Mutating a nanobody against a Mucilaginibacter DUF306 protein

The target is a DUF306 domain-containing protein from Mucilaginibacter: MKISFTYLTPALVLTIALLGGCAENKSANPAPLPSGTFSGEFRLLHRTPGFTNIDTIKAAIQLVLQNGTTFKVLGDTTNLHAGSTGHYSLNGGNLTFQDNTHGGAKTQLNGTYSYFYDGGGALQMVFNSADTLTLQYDLKKVN

The starting nanobody, numbered sequentially along its chain, is: DVQLQASGGGSVQAGGSLRLSCVASQNIFRFLFMGWYRQVPGSQRERVALISYSSTEYAGSVEGRFTISRDNAKNSIYLQMNNLKPEDSAVYYCRAADDSDYWGQGTQVTVSS

Backbone model:
Amino acid sequence: MKISFTYLTPALVLTIALLGGCAENKSANPAPLPSGTFSGEFRLLHRTPGFTNIDTIKAAIQLVLQNGTTFKVLGDTTNLHAGSTGHYSLNGGNLTFQDNTHGGAKTQLNGTYSYFYDGGGALQMVFNSADTLTLQYDLKKVN
Amino acid sequence: DVQLQASGGGSVQAGGSLRLSCVASQNIFRFLFMGWYRQVPGSQRERVALISYSSTEYAGSVEGRFTISRDNAKNSIYLQMNNLKPEDSAVYYCRAADDSDYWGQGTQVTVSS
């Protein structure tokens, strides 16, 4: 499970952008580009369409967004999520991450995410592929 | 915790329309799916409609008549119910799911002949 989801994530980033993310775009609140350190939970969620059972794998992570240009993932990066690093930007109302890490079988933070950011307290990011694979970052700012 | 508040039920004659609303106490952006279920006394709740990030699903008995939609800015989902029939009479419940499962209090829909 973990290995196949990890490799699917990078390949599906452009698919979300190509699908137009129409429903997701209406959900995003207007917000500035996130910056600072955020801590919380990364979730890998799998659902078979037509069924309501959700298989969930979680890791506690920290997301550092520096200078409005670079990012780093810290915390529990031993199994599920890679210790990702790279660049991020706001593109078309979504957050885009370019992950420069070679994480092997681990999930990388790469691609385009719909998000909610209230300007200082909460940062939530979602990548969804065909409603079968969802990556969630459910984070709060650390001061 | 997550609280879901359903509203918009009422009485209507067959062929009429109603619009149900479900408002969440937290951002619904977090939920993998939300949906509407209904229940008549003595029966189990049955699924009516589901909405996820990219798709919708309907029970066969309501397809073409009911439309589910989501407005994340208002933390709400809706069920537009058209061409209502007496067999649509039930208590309607909203549901939201991430790695946990949340249910709202019901709203009564009554369709008279």

All structures and outcomes here are a model's predictions, not measurements.

Problem: The starting nanobody is our template, the design to beat. Its Phe33, in CDR1, packs against target Arg47, Thr52 and Ile54. Its Tyr53, in CDR2, touches target Val126, Asn128 and Thr134, with a backbone hydrogen bond to Asp131. Does Phe33Tyr/Tyr53Phe cost us anything in binding?

Solution: Yes, predicted binding falls, and the template stays. One ring gains a hydroxyl and the other loses one, but the model finds no reliable pose to show which matters.

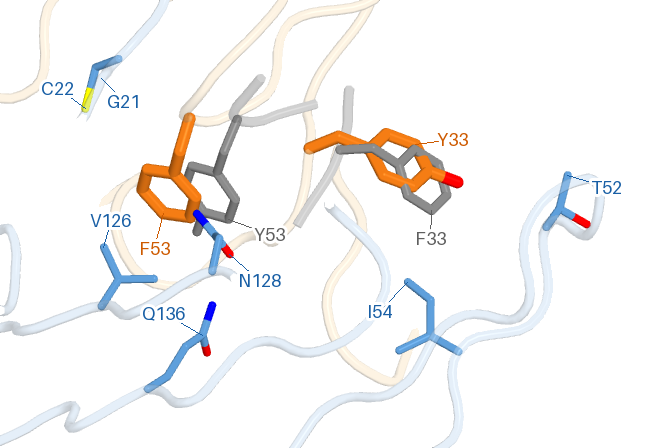
Phe33Tyr/Tyr53Phe near target Thr52, Ile54, Val126 and Asn128, with old side chains gray, new ones orange and target residues blue. Dashes in these pictures mark polar contacts in a single prediction; only those that persist from model to model count as bonds in the text.

Problem: In CDR1, Arg30 hydrogen-bonds to target Gln136 through its backbone. Is Arg30Ile worth pursuing?

Solution: Yes, it is predicted to bind far better and becomes the template. Ile30 keeps that bond and packs against target Gln124, Gln136 and Asp138. A compact, branched side chain probably settles onto these strands more readily than flexible arginine.

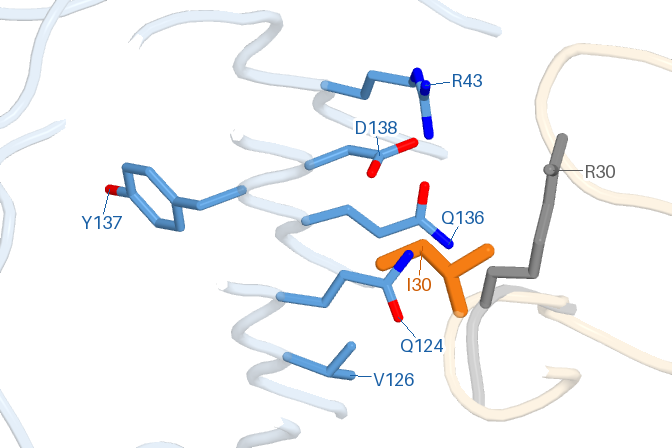
Arg30Ile beside target Gln124, Gln136 and Asp138.

Problem: In CDR3, Asp98 forms a salt bridge with target Arg43. Is Asp98Asn an upgrade over the template?

Solution: Yes, a large predicted upgrade, and we carry it forward. Asn98 hydrogen-bonds to target Gln136, while the binder's Asp99 takes over the bridge to Arg43. The neutral amide, which can donate as well as accept hydrogen bonds, seems to add a partner without sacrificing the charge pairing.

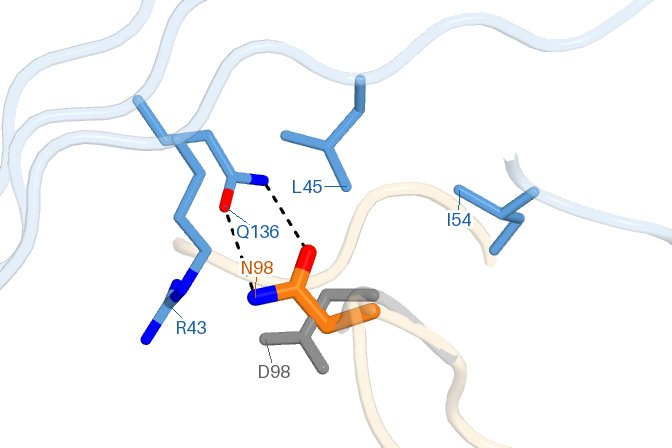
Asp98Asn near target Arg43 and Gln136.

Problem: Phe29, in CDR1, lies against target Ser114, Tyr115, Phe116, Gln124 and Val126. Asp99 forms salt bridges with target Arg43 and Lys58, touches Thr56 and sits near the like-charged Glu41. Does Phe29Gln/Asp99Arg cost us binding?

Solution: Yes, the predicted loss is large, so we keep the template. The nanobody docks differently, with Gln29 finding no stable partner and Arg99 only grazing target His46 and Leu133. Losing the ring or reversing the charge could each be responsible.

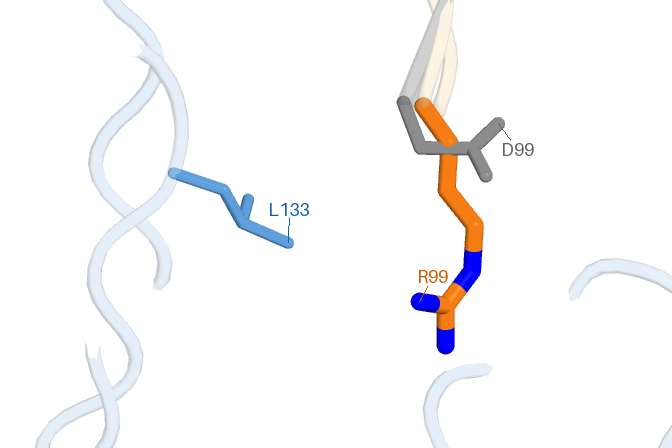
Asp99Arg near target Leu133, with the old binder laid onto the new pose.

Problem: Asn27, in CDR1, touches target Phe116, and Asp99 still pairs with target Arg43 and Lys58. Is Asn27Tyr/Asp99Glu worth pursuing?

Solution: Yes, it is expected to bind better, and both mutations enter the template. In a shifted pose, Tyr27 packs against target Phe116, Asp118 and Ala122 and hydrogen-bonds to Asp118. Glu99 rests against Arg43 without the former salt bridges. Tyrosine's broader contact is a plausible source of the gain, though neither mutation is tested alone.

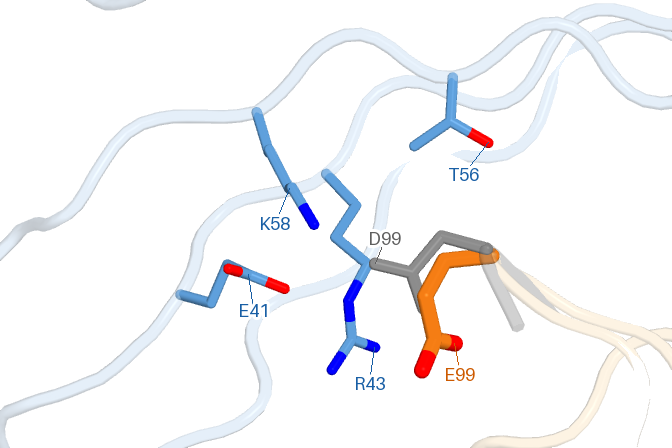
Asp99Glu among target Glu41, Arg43, Thr56 and Lys58.

Problem: Leu32, in CDR1, now touches target Leu45 and Asp131. Is Leu32Ile an upgrade?

Solution: No, it is a predicted downgrade, and leucine stays. Ile32 touches target Leu45 and Thr134, but the pose moves, breaking hydrogen bonds from binder Ile30 to target Gln124 and from binder Tyr53 to target Gln136. Branching closer to the backbone may unsettle the loop.

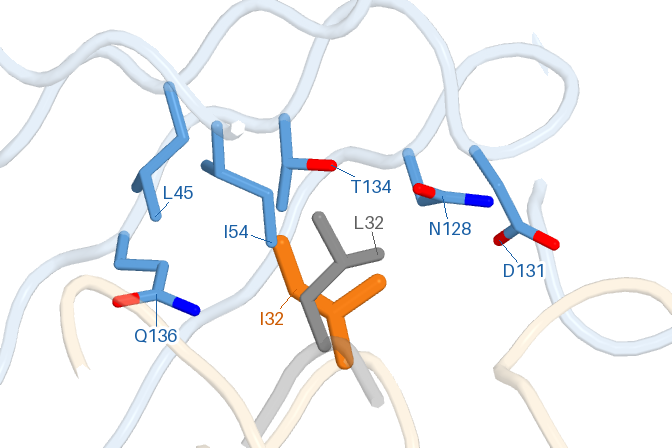
Leu32Ile near target Leu45, Asp131 and Thr134.

Problem: Ser52, in CDR2, hydrogen-bonds to target Asp131. Does Ser52Tyr cost us anything?

Solution: Yes, predicted binding drops sharply, and we keep serine. Tyr52 merely brushes target Arg47, and the neighboring Ser54 loses its bond to target Asn128 and its backbone bond to Asp131. The ring is probably too bulky to let CDR2 sit close.

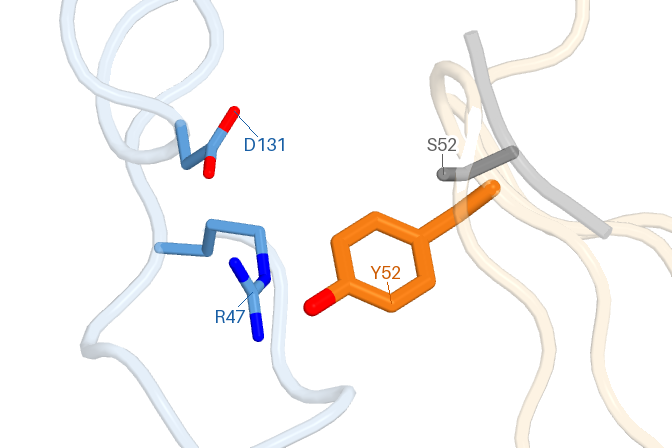
Ser52Tyr near target Arg47 and Asp131.

Problem: The template's Tyr27 packs around target Phe116 and bonds to Asp118, while Ser52 bonds to target Asp131. Is Tyr27Phe/Ser52Tyr worth pursuing?

Solution: No, it is modelled to bind far worse, and we discard it. Phe27 keeps the packing without the hydrogen bond, and Tyr52 again only skims target Arg47. Since Ser52Tyr alone brings a large predicted loss, we cannot judge the value of Tyr27's hydroxyl.

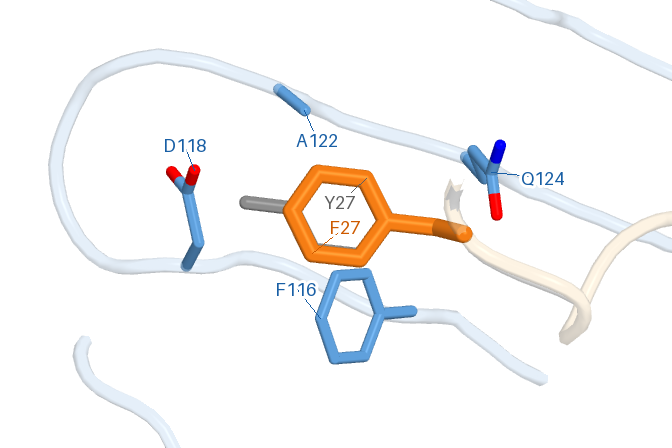
Tyr27Phe beside target Phe116, Asp118 and Ala122, with the old binder laid onto the new pose.

Problem: Tyr53 packs against target Val126, Asn128 and Thr134, and both it and Asn98 hydrogen-bond to target Gln136. Is Tyr53Phe/Asn98Asp an upgrade?

Solution: No, it is a steep predicted downgrade, so the template stands. Phe53 hardly reaches target Val126, and Asp98 has no lasting contact. Both mutations remove a side-chain hydrogen-bond donor, which may release Gln136, but their effects cannot be separated.

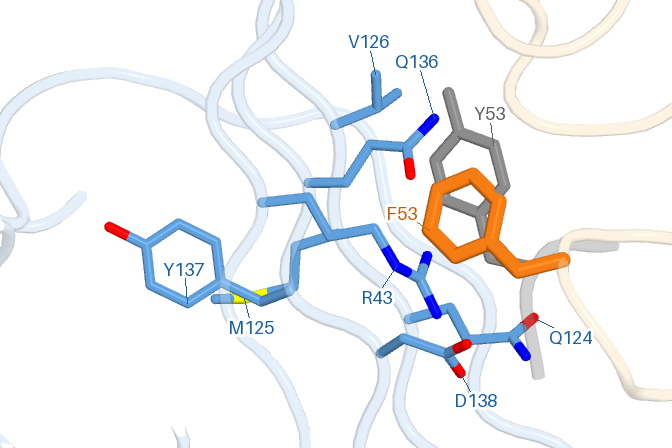
Tyr53Phe near target Val126 and Gln136, with the old binder laid onto the new pose.

Problem: Phe29 covers target Ser114, Tyr115, Phe116, Gln124 and Val126. Does Phe29Leu cost us binding?

Solution: Yes, the model predicts a heavy loss, and phenylalanine stays. Leu29 keeps most of these neighbors and gains a backbone bond to target Gln124, but loses Ser114, while binder Ile30 loses its own bond to Gln124. The patch seems to need a broad, flat ring as well as hydrophobicity.

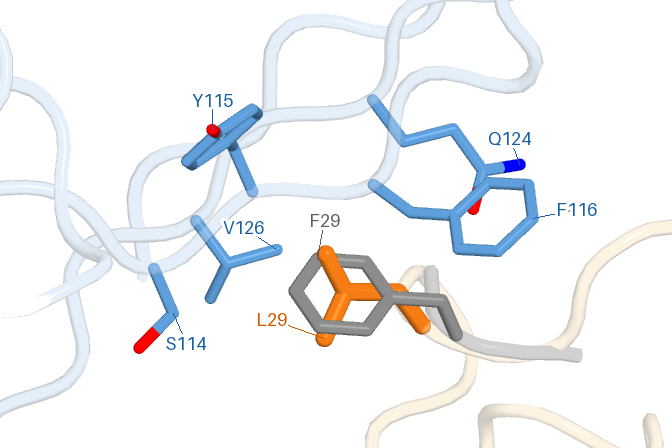
Phe29Leu against target Ser114, Tyr115, Phe116, Gln124 and Val126.

Problem: Asn98 links CDR3 to target Gln136 by a hydrogen bond. Is Asn98Gly worth pursuing?

Solution: No, it is expected to bind far worse and is set aside. The pose shifts, leaving Gly98 in faint contact with target Leu45 and Ile54. Glycine removes the amide and probably loosens the loop too.

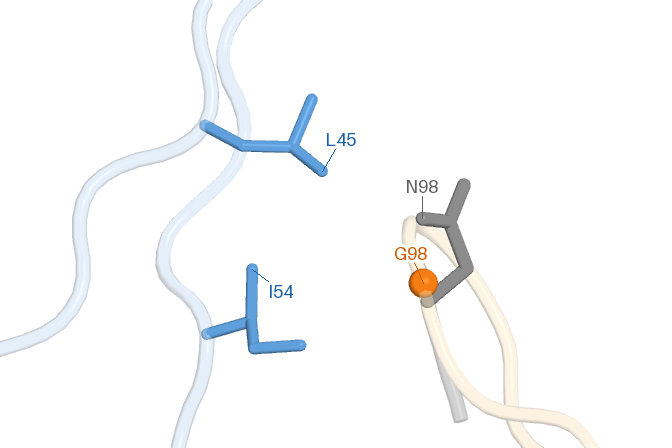
Asn98Gly near target Leu45 and Ile54, with the old binder laid onto the new pose.

Problem: Ser54, in CDR2, hydrogen-bonds to target Asn128 and Asp131, holding the latter through its backbone as well. Is Ser54His an upgrade?

Solution: No, it is a predicted downgrade, and serine remains. His54 touches and bonds to target Asn128 but lets go of Asp131 as the pose moves. A small hydroxyl likely fits beside this carboxylate better than a ring.

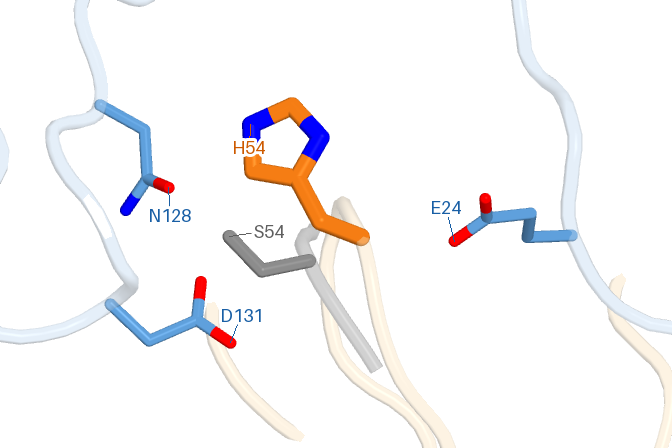
Ser54His near target Asn128 and Asp131.

Problem: The ring of Phe29 rests on target Ser114, Tyr115, Phe116, Gln124 and Val126. Does Phe29His cost us anything?

Solution: Yes, much predicted binding is lost, and the template is unchanged. His29 keeps all these neighbors and adds hydrogen bonds to target Ser114, Tyr115 and Gln124, although binder Tyr53 loses its bond to target Gln136 in the shifted pose. The contacts do not readily explain the loss. Taken with leucine, it suggests the side chain must be both aromatic and nonpolar.

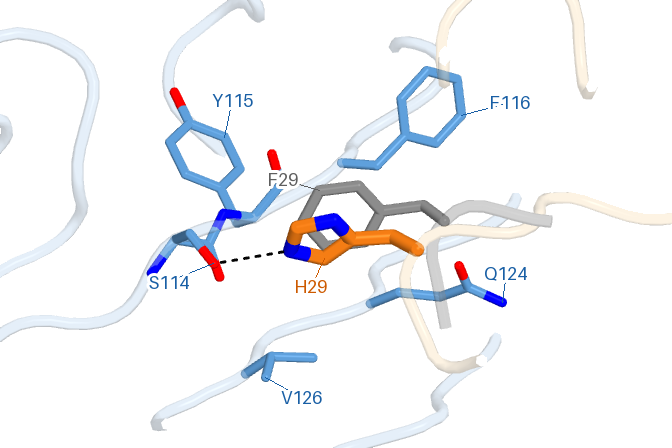
Phe29His against target Ser114, Tyr115, Phe116 and Gln124.

Problem: Tyr27 touches target Phe116 and Ala122 and hydrogen-bonds to Asp118. Is Tyr27Asp worth pursuing?

Solution: No, it is predicted to bind far worse, so tyrosine stays. No dependable pose emerges, but the mutation plausibly both removes ring packing and brings a negative charge near target Asp118.

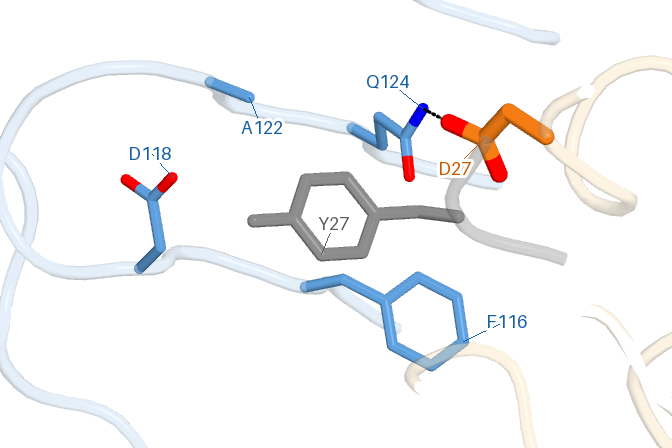
Tyr27Asp near target Phe116, Asp118 and Ala122.

Problem: Phe29 sits on the patch around target Tyr115 and Phe116, and Phe33 meets target Arg47 and Ile54. Is Phe29Gly/Phe33Leu an upgrade?

Solution: No, it is a large predicted downgrade, and we keep both rings. The model cannot place this design confidently. Given the other mutations at 29, glycine could suffice to explain this, leaving Leu33's effect unknown.

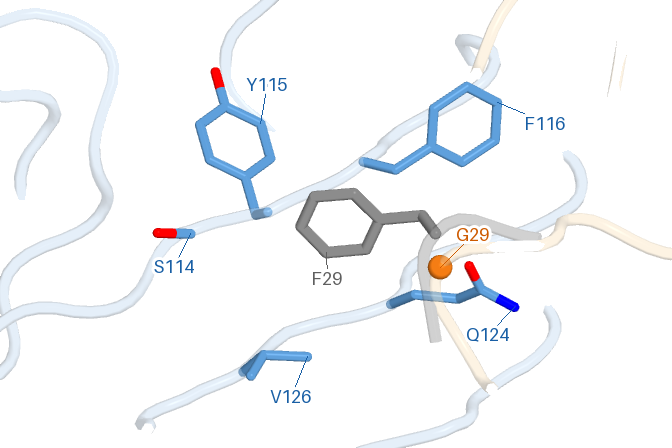
Phe29Gly near target Tyr115, Phe116 and Val126, with the variant laid onto the earlier pose.

Problem: Ile30 packs against target Gln124, Gln136 and Asp138, with backbone bonds to both glutamines. Does Ile30Phe cost us binding?

Solution: Yes, predicted binding falls steeply, and isoleucine is retained. Phe30 additionally reaches target Val126 but loses the bond to Gln124, and binder Tyr27 stops packing on target Asp118. Like arginine, phenylalanine may be too large for the loop to lie snugly.

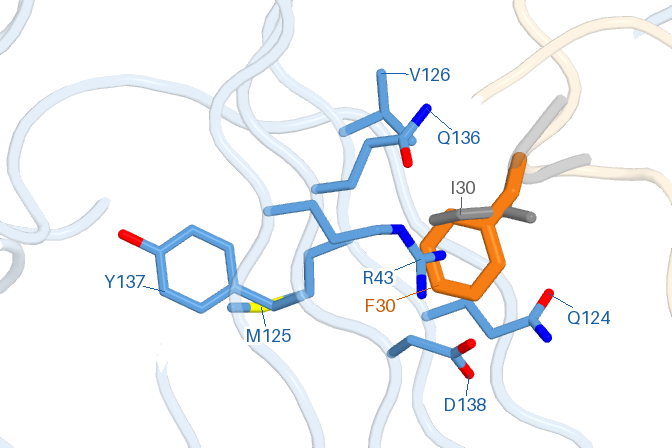
Ile30Phe among target Gln124, Val126, Gln136 and Asp138.

Problem: Ser52 offers its hydroxyl to target Asp131. Is Ser52Thr worth pursuing?

Solution: No, it is modelled to bind worse, and the template holds. Thr52 makes no consistent contact despite keeping a hydroxyl, and binder Ser54 loses its bond to target Asn128. Even an extra methyl group seems to crowd this position.

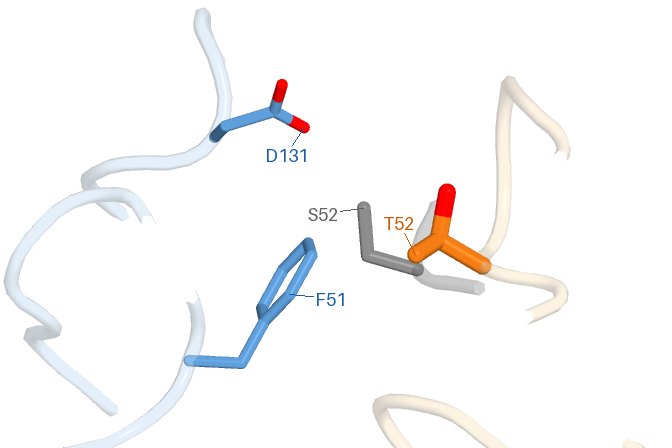
Ser52Thr near target Phe51 and Asp131.

The best design carries Asn27Tyr/Arg30Ile/Asp98Asn/Asp99Glu. It has a confidently modelled interface and is predicted to bind far better than the start.

Its sequence is: DVQLQASGGGSVQAGGSLRLSCVASQYIFIFLFMGWYRQVPGSQRERVALISYSSTEYAGSVEGRFTISRDNAKNSIYLQMNNLKPEDSAVYYCRAANESDYWGQGTQVTVSS

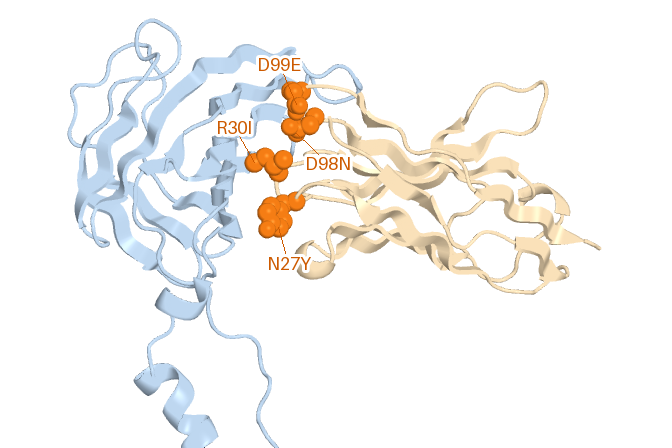
The final complex, with the target pale blue, the binder pale orange and side chains that differ from the start as orange spheres.

Against this target, the predictions favor a CDR1 that packs closely on the strands: Phe29 over target Tyr115, Phe116 and Val126, compact Ile30 between target Gln124 and Gln136, and Leu32 against target Leu45. They favor tyrosine over aspartate at 27, beside target Asp118. In CDR2 they prefer small serines at 52 and 54 facing target Asp131, and in CDR3 a neutral amide at 98 for target Gln136. Phe33, Tyr53 and Glu99 also touch the target, but these positions change only alongside others, so their needs are less certain.

The predictions argue against smaller or more polar side chains at 29, bulk at 30, 52 and 54, early branching at 32, and aspartate or glycine at 98. Throughout, they favor side chains that fit over those that simply add contacts.